Mutating a nanobody against dihydroneopterin aldolase MtpD

The target is the dihydroneopterin aldolase MtpD C-terminal domain-containing protein from a Nitrososphaeria archaeon.

Target sequence: MTELDLARRYFSLKMNDRERAIFETGIALSTILHLLHGMPIPRSRSAVRRLERAMEEVAKTQPFRRRVRVKIYPRARGGVYGYDVARGENVYASVEVRYGSSSVIGELRWIRRLGYPLMYIKEIKNHGK

Starting nanobody, numbered sequentially like the target: QVQLQESGGGLVQPGGSLRLSCTASESISSIFYMGWYRQISGKERELVARILIAIGFIDYSDSVKGRFTITRDNTKNTVYLQMNSLKRGDTAVYYCNAKLVRGFGLFDIWGQGTQVTVSS

All structures and binding effects here are computed predictions, not experimental measurements.

1. Problem: The starting nanobody is the incumbent, the best design so far. What does L106S in its CDR3 do? Solution: Predicted affinity is essentially unchanged. Neither the greasy leucine nor the small, polar serine yields a reliable binding pose, so there are no contacts to interpret. Leu106 stays.

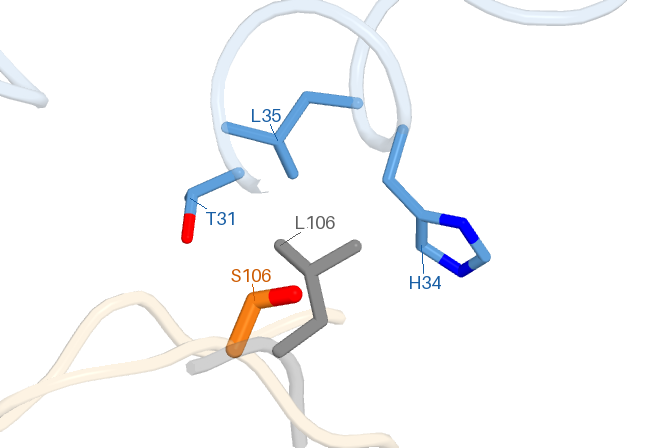
L106S near target Thr31, His34 and Leu35, with the old side chain gray, the new one orange and target residues blue. The close-ups each come from a single predicted structure, whose polar contacts are dashed; the text goes by what most predictions agree on, which may be fewer bonds.

2. Problem: How does F57Y, which adds a hydroxyl in CDR2, fare? Solution: Predicted affinity holds level. The nanobody's placement remains uncertain with either ring, and the incumbent stands.

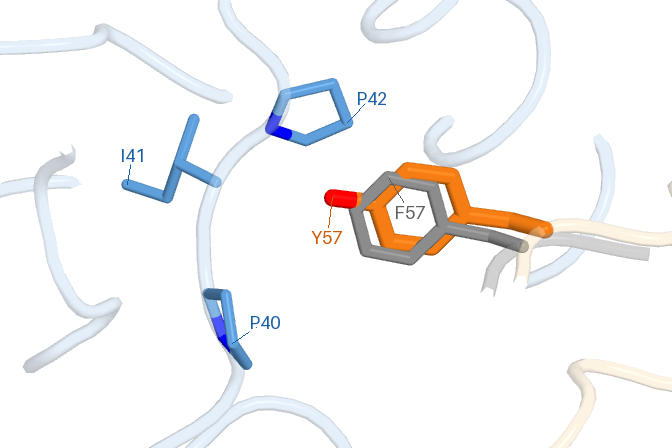
F57Y near target Pro40, Ile41 and Pro42.

3. Problem: What follows from F104H in CDR3? Solution: Predicted affinity increases, and a credible pose emerges. His104 rests against target Phe23 and Ile27 and hydrogen-bonds to target Glu24. Histidine keeps a flat ring while adding polar nitrogens, which plausibly suits this mixed greasy and acidic patch. The candidate becomes the incumbent.

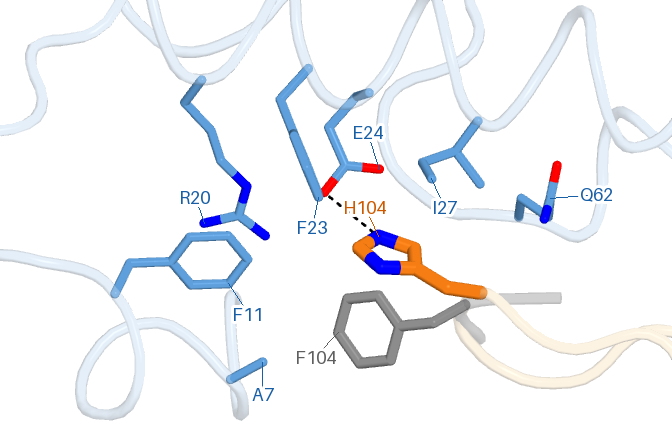
F104H with target Phe23, Glu24 and Ile27.

4. Problem: What happens when F57Y is paired with K99R in CDR3? Solution: The pair is computed to be favorable. Binder Lys99 lay against target Leu35, whereas arginine, with its branched hydrogen-bonding tip, reaches the backbone of target Leu35 and His37. Binder Phe57 contacted target Pro42 and Ala47, but tyrosine only grazes Pro42. Binder Phe32 also gains target Leu51. Neither mutation can be credited alone, and both carry forward.

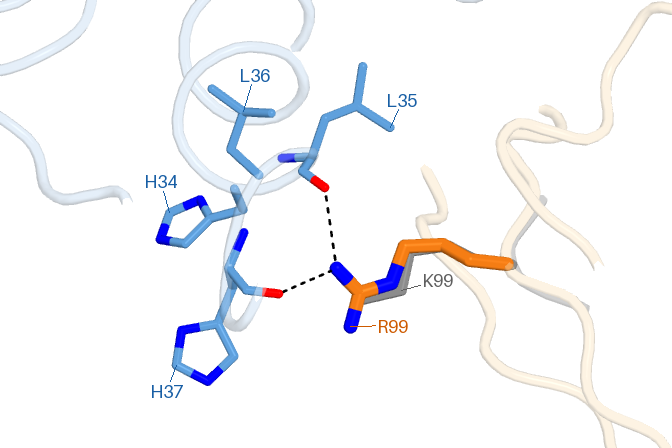
K99R with target His34, Leu35, Leu36 and His37.

5. Problem: How does A54F in CDR2 compare with the incumbent? Solution: The mutation is computed to be neutral. Alanine hardly reached target Glu57, while phenylalanine lies across target Glu57, Val58 and Thr61. The added contact brings no evident benefit, so the binder keeps Ala54.

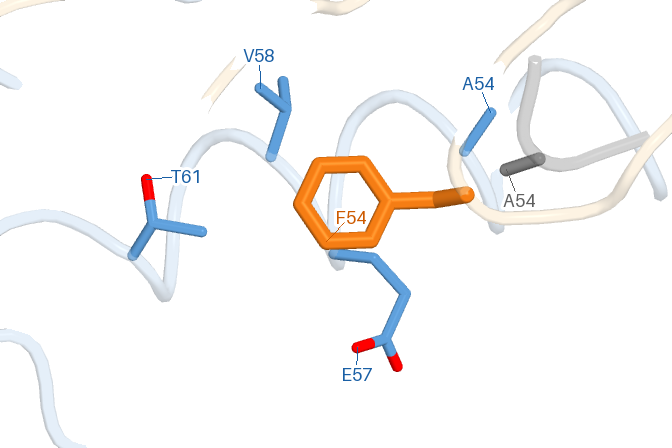
A54F with target Glu57, Val58 and Thr61.

6. Problem: What is the effect of G103K in CDR3? Solution: Predicted affinity decreases. The glycine's backbone hydrogen-bonded to target Gln62; lysine instead leans on target Pro63, and binder Arg102 takes over the backbone bond. Binder His104 loses its bond to target Glu24, and binder Phe32 leaves target Leu51. The loop may need glycine's flexibility, and Gly103 stays.

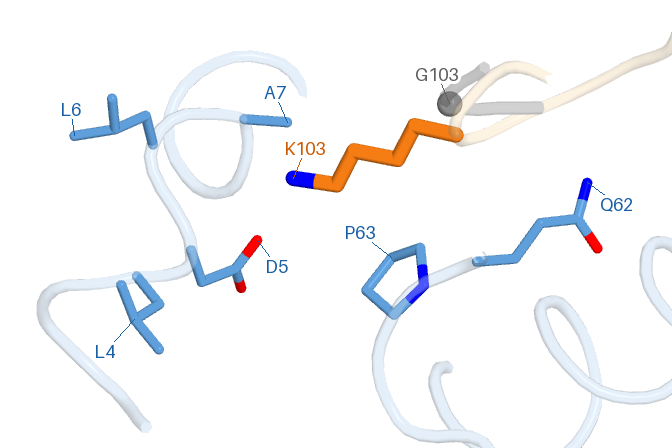
G103K with target Gln62 and Pro63.

7. Problem: Does R102N, removing a positive charge from CDR3, matter? Solution: Predicted affinity hardly moves. Neither arginine nor asparagine keeps a persistent contact with the target, which probably explains the indifference. Arg102 remains.

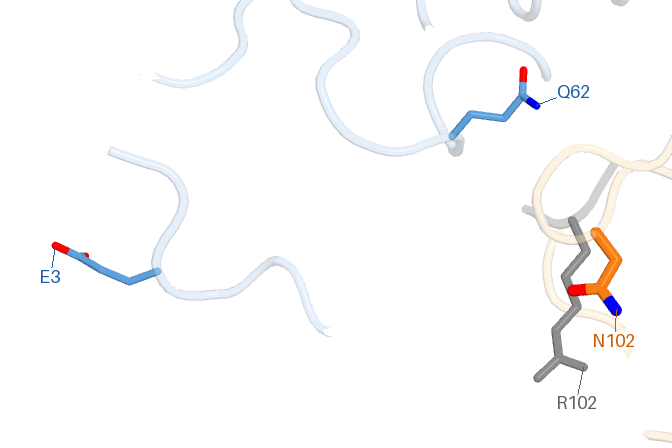
R102N near target Glu3 and Gln62.

8. Problem: What comes of shortening a CDR2 side chain with L52V? Solution: The mutation is computed to be favorable. Leucine contacted target Leu51; valine keeps that contact and adds target Met39, which binder Tyr57 now meets too. The smaller residue may let the loop settle against this hydrophobic patch. Val52 joins the incumbent.

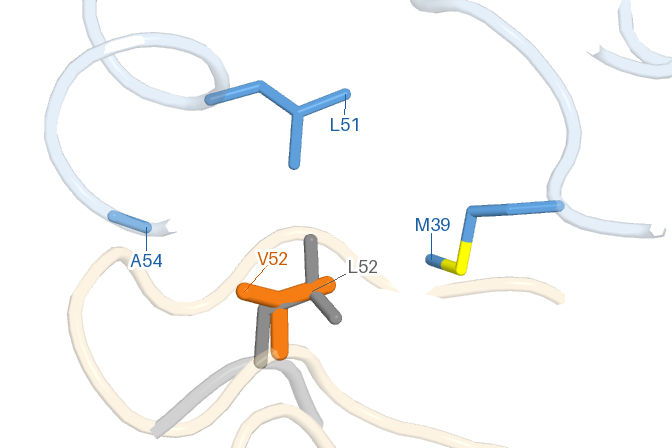
L52V with target Met39 and Leu51.

9. Problem: How do S30I in CDR1 and R99K in CDR3 fare together? Solution: Predicted affinity decreases. Binder residue 30 touches target Thr61 either way. Lys99 only brushes target Leu35, giving up arginine's bonds to the backbone of target Leu35 and His37, and binder Phe32 loses target Leu36. The missing bonds are a plausible cause, though the mutations are not separated. Both are dropped.

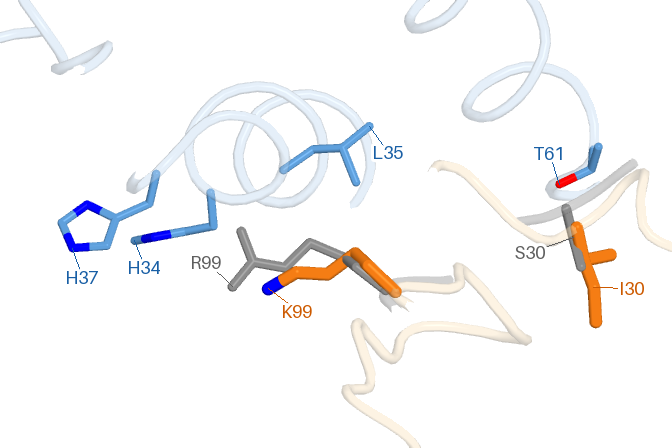
R99K and S30I with target Leu35, His37 and Thr61.

10. Problem: What does the large ring of L106W do in CDR3? Solution: Predicted affinity stays about level. Tryptophan retains leucine's contacts with target His34 and Leu35 and adds Thr31. Binder Tyr57 bonds to the backbone of target Pro40, and binder Val101 and His104 gain packing, but binder Arg99 loses its bond to target Leu35. These changes may offset each other. Leu106 is retained.

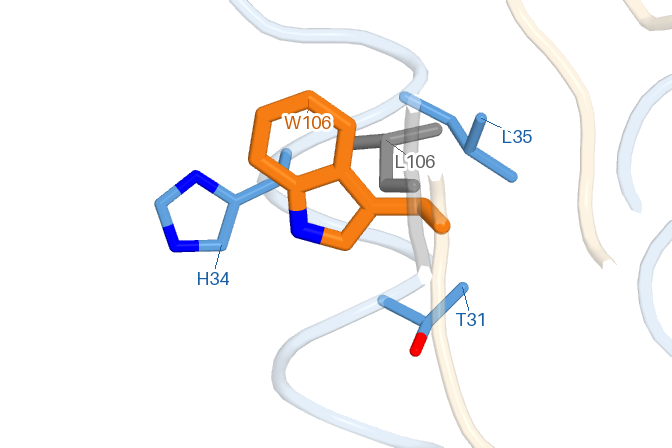
L106W with target Thr31, His34 and Leu35.

11. Problem: What results from I55M in CDR2? Solution: The swap is computed to be neutral. Isoleucine sat against target Arg50 and Leu51; the more flexible methionine meets Arg50, Arg53 and Ala54 of the same helix, while binder Tyr57 gains target Ala47. Either hydrophobic chain seems acceptable, and the binder keeps Ile55.

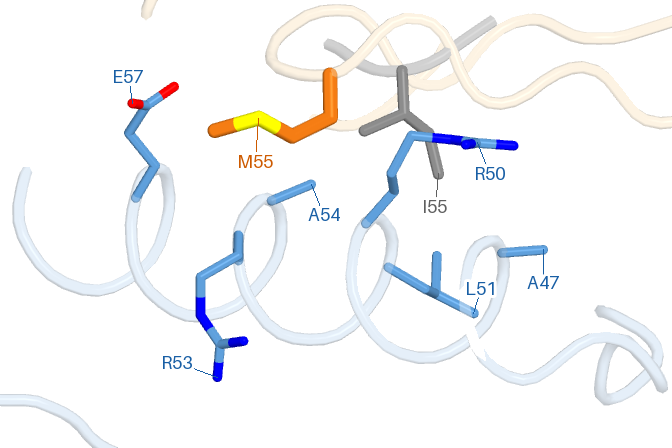
I55M with target Arg50, Leu51, Arg53 and Ala54.

12. Problem: How does the binder respond to R50Y in CDR2? Solution: Predicted affinity increases, and the pose shifts. Arginine bonded to the backbone of target Gly38 and contacted Met39; tyrosine lies against target Pro40, as binder Tyr33 and Leu47 now do. Binder Phe32 trades target Leu36 for Met39, while binder Val52 and Tyr57 loosen from target Leu51 and Met39, respectively. Aromatic rings pair well with proline, which may outweigh those losses. Tyr50 carries forward.

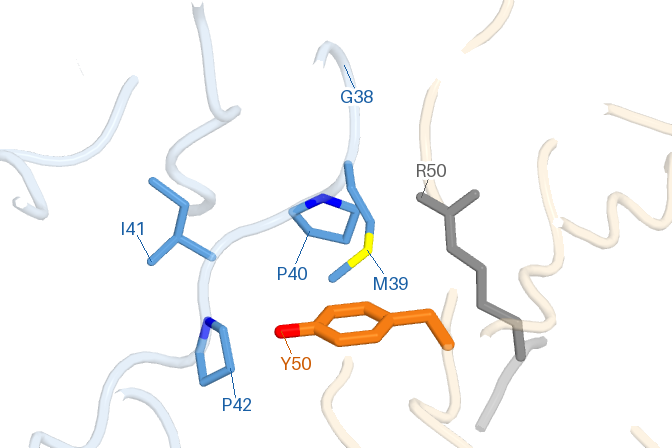
R50Y with target Gly38, Met39 and Pro40.

13. Problem: What do I55Y in CDR2 and G103S in CDR3 do together? Solution: The pair is computed to be strongly unfavorable. Tyr55 keeps isoleucine's contacts, adding target Ala54 and a bond to the backbone of target Leu51. Ser103, however, loses glycine's bond to target Gln62, which binder Val101 and Arg102 engage instead. Binder His104 loses its bond to target Glu24, and binder Tyr57 and Asp59 lose contacts with target Arg43. The echo of G103K suggests glycine matters, but Tyr55 may share the blame. Neither is kept.

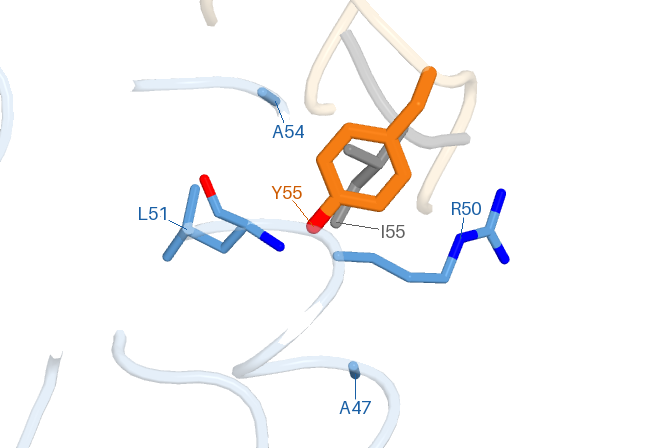
I55Y with target Arg50, Leu51 and Ala54.

14. Problem: What about Y33N in CDR1 combined with Y57F in CDR2? Solution: Predicted affinity decreases sharply, and the pose moves. Binder Tyr33 covered target Met39 and Pro40, whereas asparagine scarcely reaches target Leu35 and Met39. Phe57 keeps target Pro42 but loses Ala47 and, lacking a hydroxyl, the bond to the backbone of target Arg43. Binder Asp59 and Tyr60 also release that arginine. New packing by binder Tyr50, Val101 and His104 apparently cannot compensate. Either mutation could be responsible, and both tyrosines stay.

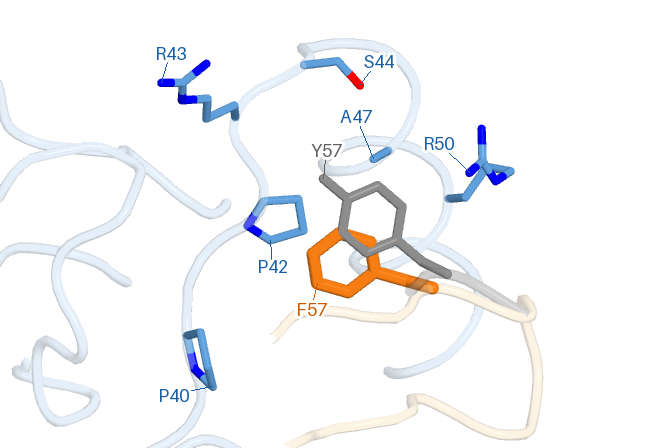
Y57F with target Pro42, Arg43 and Ala47.

15. Problem: How does V52F in CDR2 perform? Solution: Predicted affinity shows no real change. Valine only skims target Met39 and Leu51 in this pose; phenylalanine presses against both and Pro42, and binder Arg99 gains contacts with target His34 and Leu35. These additions do not explain the flat result. Val52 remains.

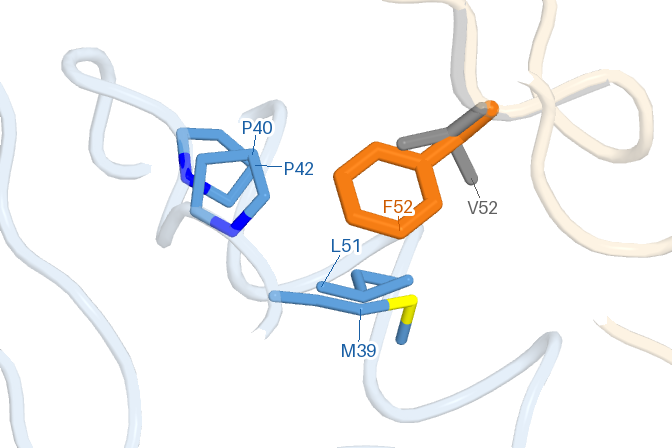
V52F with target Met39, Pro42 and Leu51.

16. Problem: What is the effect of Y50K in CDR2? Solution: Lysine is computed to be strongly unfavorable. The pose shifts as it leaves target Pro40 to bond to the Gly38 backbone and touch Met39, much as arginine did. Despite new packing by binder Val52, Asp59 and Arg99, binder Tyr33 and Leu47 lose target Pro40, and binder Tyr57 loses its bond to target Arg43. The ring seems to organize this region better than either basic side chain. Tyr50 stays.

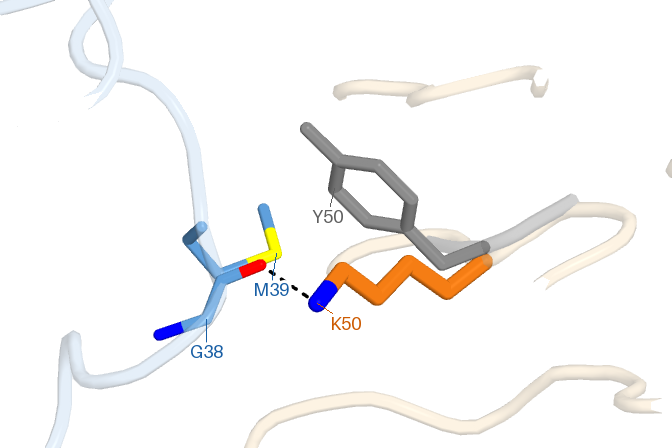
Y50K with target Gly38 and Met39, the old binder laid onto the new pose.

17. Problem: What does A54F do in the present incumbent? Solution: Predicted affinity decreases steeply. The binder's alanine lightly touched target Ala54, while phenylalanine contacts target Val58. That alone does not explain the drop. Since the same mutation was neutral earlier, the shifted pose may leave less room for a ring. Alanine is retained.

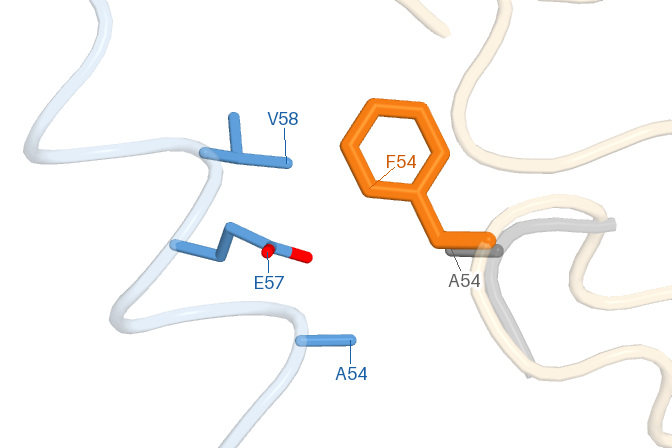
A54F with target Ala54, Glu57 and Val58.

18. Problem: How do Y33M in CDR1 and H104L in CDR3 fare together? Solution: The combination is computed to be highly unfavorable. Met33 preserves tyrosine's contacts with target Met39 and Pro40, and binder Arg99 gains packing with target Leu35. Leu104 cannot form histidine's bond to target Glu24 and leaves target Ile27 for Gln62. That loss is the likelier cause, although the mutations are not separated. The incumbent stands.

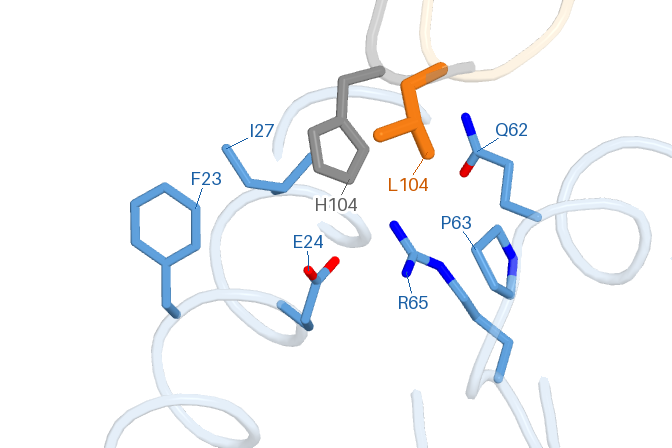
H104L with target Glu24, Ile27 and Gln62.

The best design is candidate 12, carrying R50Y, L52V, F57Y, K99R and F104H. It has a confidently modelled interface and far higher predicted affinity than the start.

Final sequence: QVQLQESGGGLVQPGGSLRLSCTASESISSIFYMGWYRQISGKERELVAYIVIAIGYIDYSDSVKGRFTITRDNTKNTVYLQMNSLKRGDTAVYYCNARLVRGHGLFDIWGQGTQVTVSS

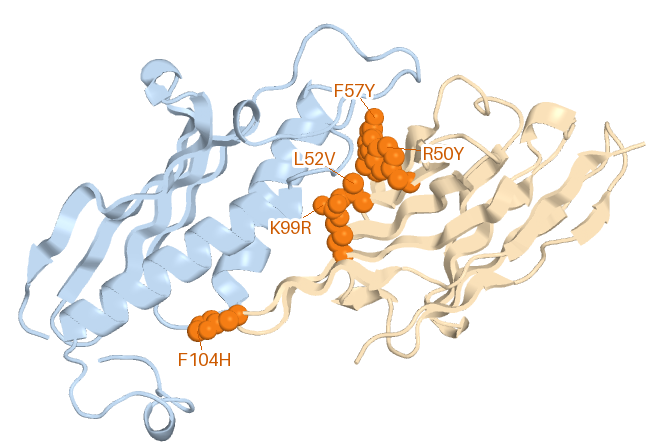
The final complex, with the target pale blue, the binder pale orange and side chains that differ from the start as orange spheres.

The predictions favor a hydrophobic core with polar anchors around it. Binder Phe32 spans target Leu35, Met39, Leu51, Ala54, Met55 and Val58, supported by Val101 and Leu106 against target Leu35 and Ile55 against target Leu51. Target Pro40 favors a ring at binder position 50, flanked by binder Tyr33 and Leu47. Target Arg43 takes salt bridges from binder Asp59 and Asp62 and hydrogen bonds from binder Tyr57 and Tyr60, although the like-charged binder Lys65 sits nearby.

In CDR3, the predictions favor a polar ring, His104, for target Glu24 and Ile27, a flexible Gly103 beside target Gln62, and probably Arg99 for the backbone of target Leu35 and His37. They disfavor basic side chains at binder position 50, bulk at binder position 54 in the final pose, and changes that break the bonds to target Glu24 or Arg43. Larger rings at binder positions 52 and 106 add contact without improving predicted affinity.